Target, a DUF3081 domain-containing protein from Enterobacterales: MAKNELLNQLISMNLPNGSYSIDCDKNESLCFMHDGFLWVVFYSERGQKTEPEYFSNEEDACDAFFLRLKKMLNIK

Starting binder, a 125-residue nanobody: EVQLVESGGGVVQPGGSLRLSCAASGFTFRYKIDYWYRQAAGIERELIAAIDWDGDTKYVDSVKGRFTISRDNSENTMYLQMNSLRAEDTGLYYCARLNLERTTPTKYKPATESWGQGTLVTVSS

Predicted structure:
Amino acid sequence: MAKNELLNQLISMNLPNGSYSIDCDKNESLCFMHDGFLWVVFYSERGQKTEPEYFSNEEDACDAFFLRLKKMLNIK
Amino acid sequence: EVQLVESGGGVVQPGGSLRLSCAASGFTFRYKIDYWYRQAAGIERELIAAIDWDGDTKYVDSVKGRFTISRDNSENTMYLQMNSLRAEDTGLYYCARLNLERTTPTKYKPATESWGQGTLVTVSS
Repeated sequence: MAKNELLNQLISMNLPNGSYSIDCDKNESLCFMHDGFLWVVFYSERGQKTEPEYFSNEEDACDAFFLRLKKMLNIK
Repeated sequence: EVQLVESGGGVVQPGGSLRLSCAASGFTFRYKIDYWYRQAAGIERELIAAIDWDGDTKYVDSVKGRFTISRDNSENTMYLQMNSLRAEDTGLYYCARLNLERTTPTKYKPATESWGQGTLVTVSS
């Protein structure tokens, strides 16, 4: 999915505050960021990236982020 | 394991130039990103420049046109050429290397991430 579609989906789902973060490293949340070359999906904790996944395609990163967020929050 | 050692820091007047070097040892991965970070006193470490395995470069706006990241042909040494230095460029400069394994055509997994210990750059009038 495209990034704007991802953002719209996230807003519509009424998720717990602070469960995810877009374009910002936020502690205790699933983060979606771009490091200049690759998109990265990771869980931020104690100032570190947990199980980071890197993508050279934005749509693949968005799909992975959405799937991983739903799994983390136990959402169908 | 990759070990990184920075060198080339020192004291320079505003408008001056310095060239930092970062020597890497250990196994070289095909897919990697090399970085320069800097840290001024009381401030969080800032990413300032990066270069990927294809040689494509990225810079933060504050250093664009003044700093150049590069690697030698062996990819065992990376450089940061710093021109038109300003007082706000003062800080401890770190190199880092993120080695990656390609898992699909568009997905990569970290193999190793290594950091240097830093080299001090002081820009003073």

The site on the target has two parts: a loop from D35 to L38 that presents F37, and a strand from E53 to F55, bordered by P52, S56, N57 and the helix residue D60. The binder's CDR1 and CDR2 meet the loop, while CDR3 lies along the strand. Residues are numbered sequentially along each chain, not by an antibody scheme.

All structures and binding outcomes here are computed, and none has been checked by experiment. Each round makes one substitution in the parent sequence, the best binder so far.

Round 1. Is the W53S variant, altered in CDR2, worse at binding the target than the parent sequence?

Result: Yes, it is predicted to be worse. The large ring of W53 rests against target L38, whereas serine keeps no consistent contact. Losing that hydrophobic cover probably explains the drop, and W53 stays.

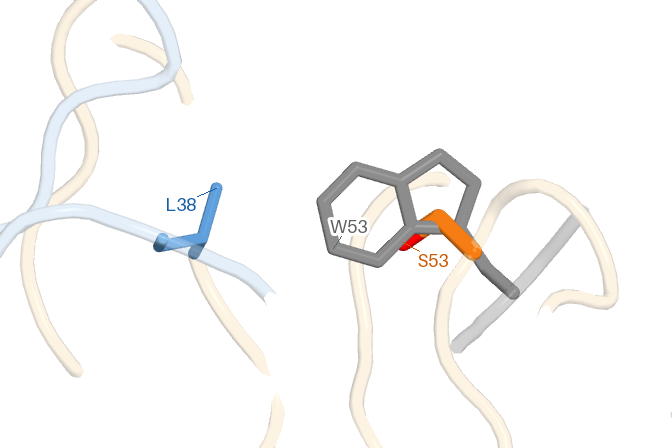
W53S beside target L38, with the old side chain in gray, the new one in orange and the target in blue. The close-ups each come from a single predicted structure, whose polar contacts are dashed; the text counts only contacts that most of the models share.

Round 2. What's the likely effect of D56P in CDR2?

Result: Likely no real change. Aspartate and proline both only graze target F37. The hydrogen bond from binder Y35 to target D35 disappears without evident cost, which suggests it contributes little. D56 stays.

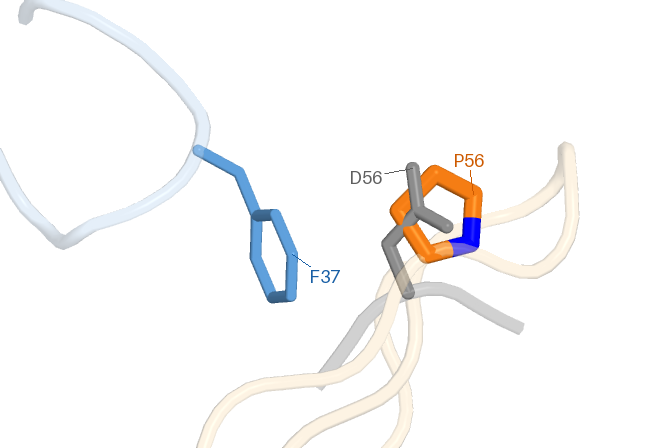
D56P shown with target F37.

Round 3. Would I33V in CDR1 tighten or loosen the grip on the target?

Result: Neither, by prediction. Valine is one carbon smaller but still meets target F37 and L38, so either branched hydrophobic side chain appears sufficient. I33 stays.

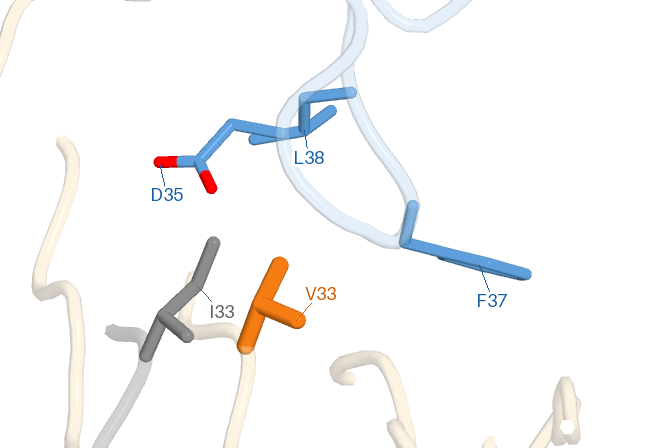
I33V shown with target D35, F37 and L38.

Round 4. Does L98P in CDR3 make a worse binder than the parent sequence?

Result: Yes, predicted binding is far worse. L98 sits against target Y54, and the proline variant cannot be placed on the target with any confidence. Proline restricts the backbone and lacks an amide hydrogen, so it may distort CDR3 as well as remove the leucine contact. L98 stays.

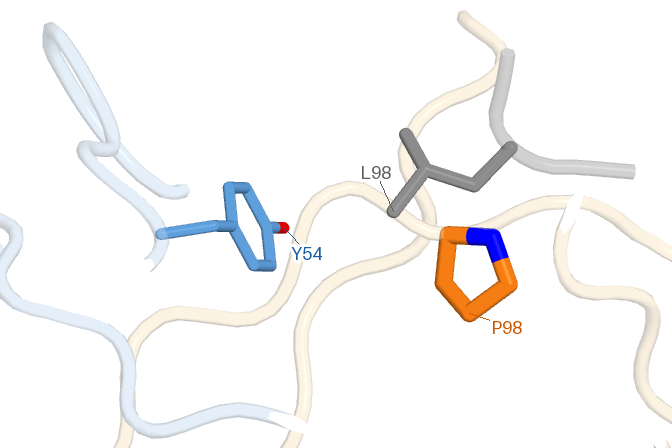
L98P near target Y54, with the variant laid onto the parent's pose.

Round 5. What's the likely effect of K107H in CDR3?

Result: A predicted gain in binding. Lysine lies against target E53 and F55 and forms a salt bridge with E53. Histidine keeps both neighbors but gives up the bridge. Its compact ring may fit the strand better than a flexible chain, though the contacts alone do not explain the gain. H107 enters the parent sequence.

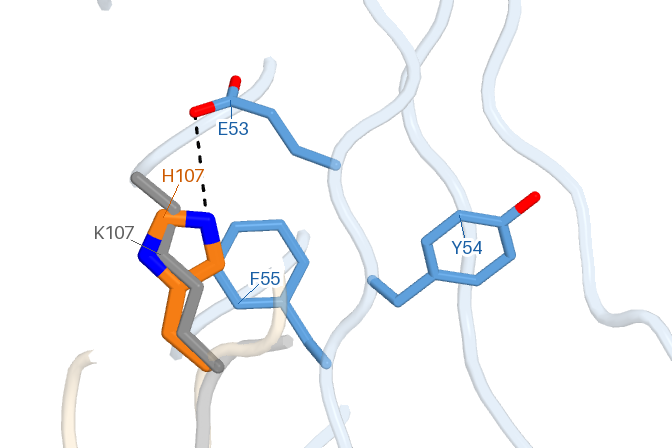
K107H shown with target E53, Y54 and F55.

Round 6. Would L100V in CDR3 tighten or loosen the grip on the target?

Result: Loosen it, in the model. Leucine presses against target Y54, while the shorter valine hardly reaches it. Length seems to matter here, and L100 stays.

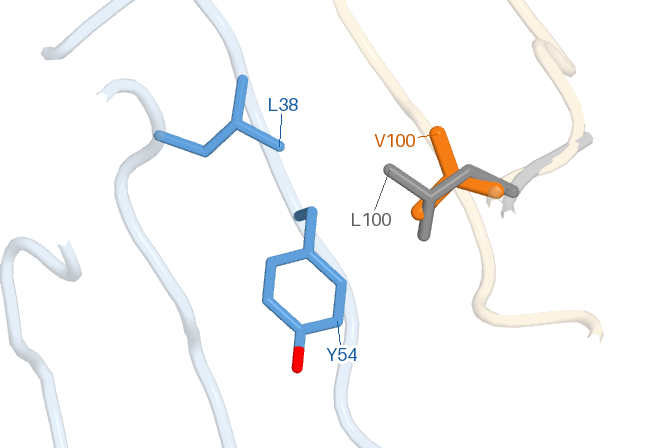
L100V shown with target L38 and Y54.

Round 7. Is the CDR2 variant T57L worse at binding than the parent sequence?

Result: No, it is predicted to be equivalent. Both residues only brush target F37, so the added hydrophobic surface apparently finds little to cover. T57 stays.

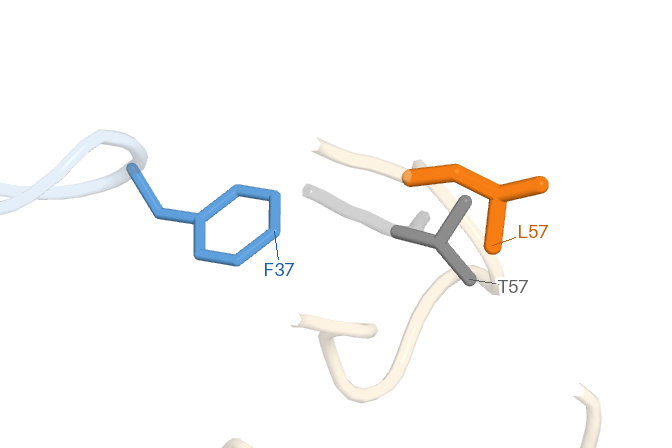
T57L shown with target F37.

Round 8. What's the likely effect of K58I in CDR2?

Result: A gain in computed binding. Isoleucine touches target G36 and F37, just as lysine does. A nonpolar side chain plausibly suits this uncharged patch better than one ending in a charge that prefers water. I58 is carried forward.

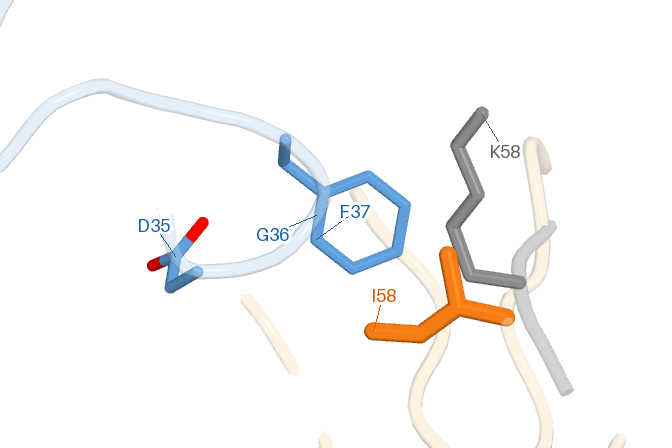
K58I shown with target D35, G36 and F37.

Round 9. Would D52N in CDR2 tighten or loosen the grip on the target?

Result: It is predicted to tighten it. Both side chains lie against target F37 and are nearly the same shape. The likely difference is that a neutral amide costs less to shield from water than a carboxylate. N52 joins H107 and I58 in the parent sequence.

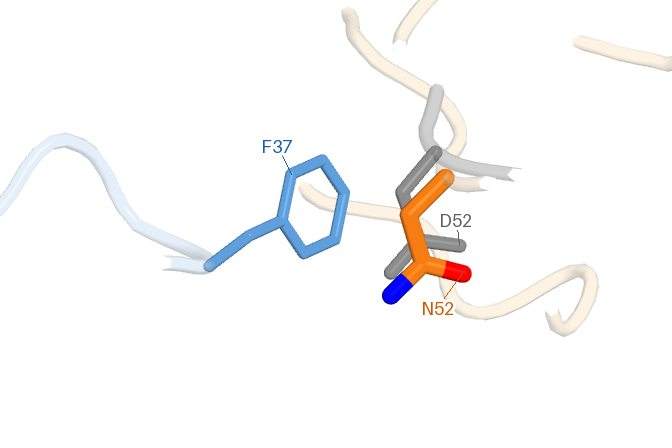
D52N shown with target F37.

Round 10. Is the I58L variant worse at binding than the parent sequence?

Result: No, it is modelled as equivalent. In the current parent, I58 contacts only target F37. Leucine also reaches target G36, with no clear benefit, so the two isomers seem interchangeable at this CDR2 position. I58 stays.

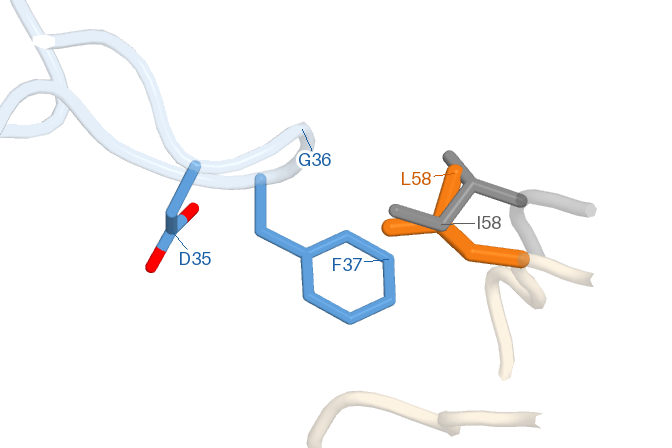
I58L shown with target D35, G36 and F37.

Round 11. What's the likely effect of I58Y?

Result: A predicted loss in binding. Tyrosine adds target G36 to the existing F37 contact. Binder I33 also regains target L38, and binder Y35 again hydrogen-bonds to target D35. These additions do not explain the loss; perhaps a bulky ring with a polar tip fits less well than an aliphatic chain. I58 stays.

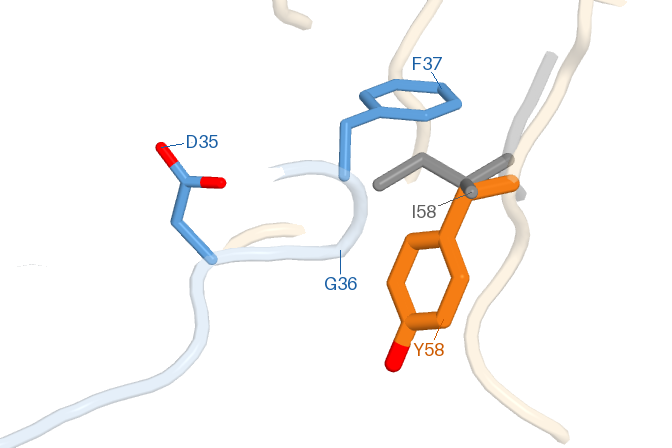
I58Y shown with target D35, G36 and F37.

Round 12. Would L100W in CDR3 tighten or loosen the grip on the target?

Result: It is expected to loosen it greatly. Tryptophan keeps leucine's contact with target Y54 and adds L38, but the surrounding contacts shift. Binder L98 leaves target Y54, and binder T106 loses its backbone hydrogen bond with target S56 and its contact with N57. New packing of T106 against target D60 and binder Y108 against target S56 does not appear to compensate. The large ring probably pushes CDR3 out of position. L100 stays.

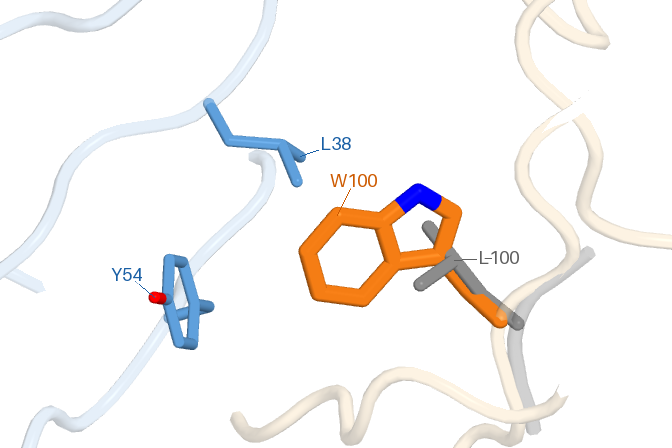
L100W near target L38 and Y54, with the parent laid onto the variant's pose.

Round 13. Is the CDR3 variant T106Q worse at binding than the parent sequence?

Result: Yes, it is predicted to be much worse. Glutamine preserves the backbone hydrogen bond with target S56 but loses threonine's hydrogen bond to target D60 and its contact with N57. Threonine's short side chain seems to place its hydroxyl where the longer glutamine cannot put its amide. T106 stays.

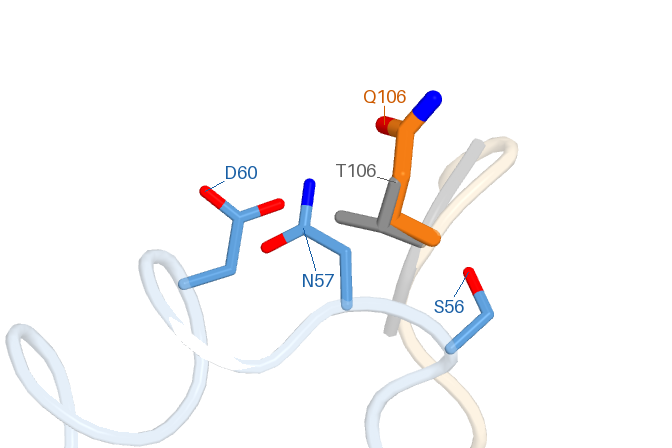
T106Q shown with target S56, N57 and D60.

Round 14. What's the likely effect of I51V in CDR2?

Result: No real change is expected. Neither residue makes more than glancing contact with target F37, so trimming a carbon probably leaves the interface undisturbed. I51 stays.

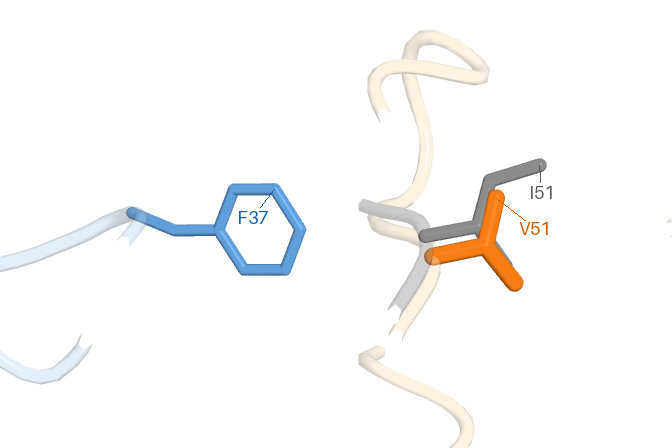
I51V shown with target F37.

Round 15. Would L100I in CDR3 tighten or loosen the grip on the target?

Result: Loosen it sharply, by prediction. Isoleucine meets target Y54 as leucine does, so the contacts offer no explanation. Like valine, it branches next to the backbone, which may strain the loop. With smaller, larger and equal-sized replacements all faring worse, leucine's particular shape appears to matter. L100 stays.

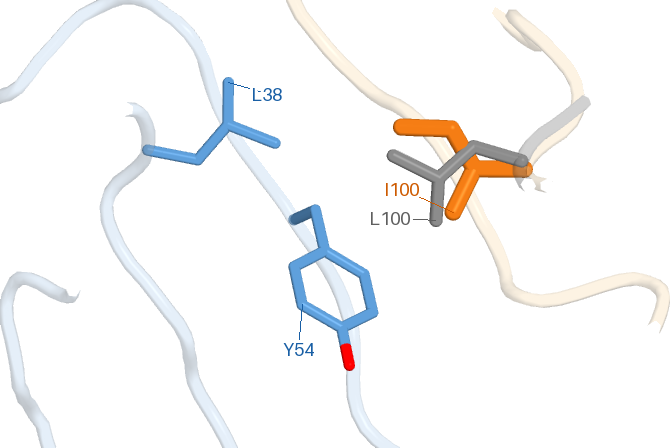
L100I shown with target L38 and Y54.

Round 16. Does Y108L in CDR3 make a worse binder than the parent sequence?

Result: Yes, computed binding is far worse. Leucine retains both the backbone hydrogen bond and the packing with target Y54, but no longer reaches target L38. The tyrosine ring spans the two parts of the site, which may be why it is so valuable. Y108 stays.

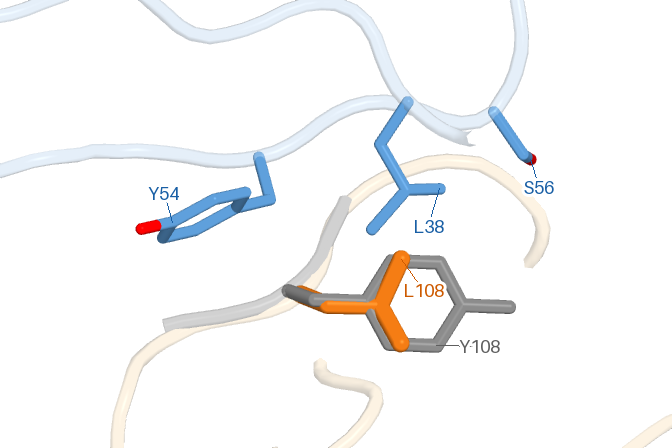
Y108L shown with target L38, Y54 and S56.

Round 17. What's the likely effect of D56T in CDR2?

Result: No real change in predicted binding. Threonine, like aspartate and proline, only skims target F37, consistent with a tolerant position at the rim. D56 stays.

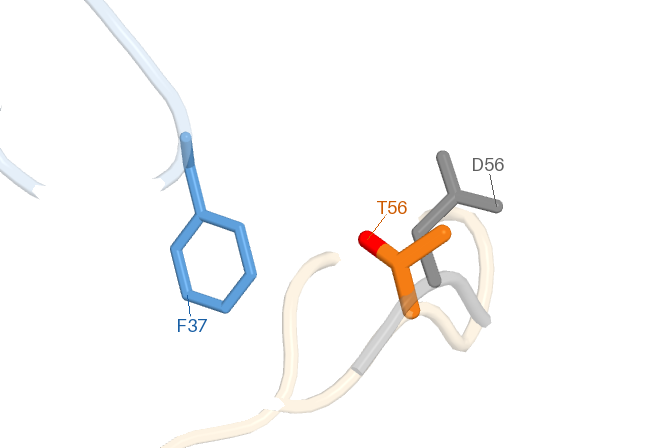
D56T shown with target F37.

The best design overall carries D52N, K58I and K107H. It is predicted to bind far better than the starting design, with moderate confidence in the modelled interface.

Its sequence: EVQLVESGGGVVQPGGSLRLSCAASGFTFRYKIDYWYRQAAGIERELIAAINWDGDTIYVDSVKGRFTISRDNSENTMYLQMNSLRAEDTGLYYCARLNLERTTPTHYKPATESWGQGTLVTVSS

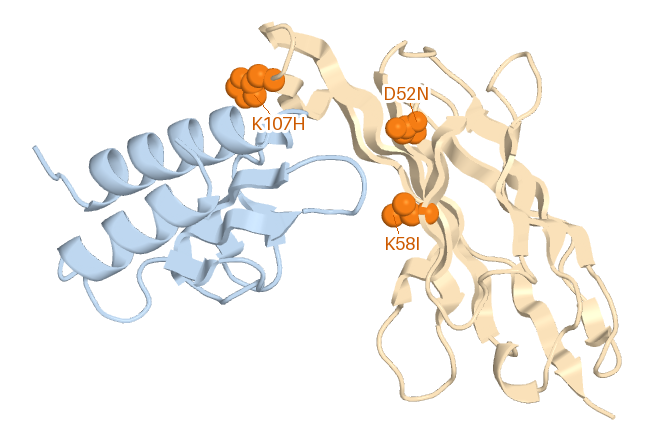
The whole final complex, with the target in pale blue, the binder in pale orange and the side chains changed by D52N, K58I and K107H as orange spheres.

Along the target's strand, the predictions favor a closely fitted CDR3. Binder L98, L100, Y108 and P110 gather around target Y54, with Y108 also reaching target L38. Binder Y108 and T106 form backbone hydrogen bonds with target Y54 and S56, respectively, and T106 offers a short hydroxyl side chain to target D60. At binder position 107, histidine is preferred to lysine despite the lost salt bridge.

Around target F37 and L38, the predictions favor uncharged binder residues: isoleucine or valine at 33, asparagine at 52, tryptophan at 53 and isoleucine or leucine at 58, alongside the untested A50. Binder positions 51, 56 and 57 are indifferent to the substitutions tried. The choices to avoid in the binder are the original charges at 52 and 58, serine at 53, tyrosine at 58, proline at 98, a change of size or branching at 100, glutamine at 106 and leucine in place of the ring at 108.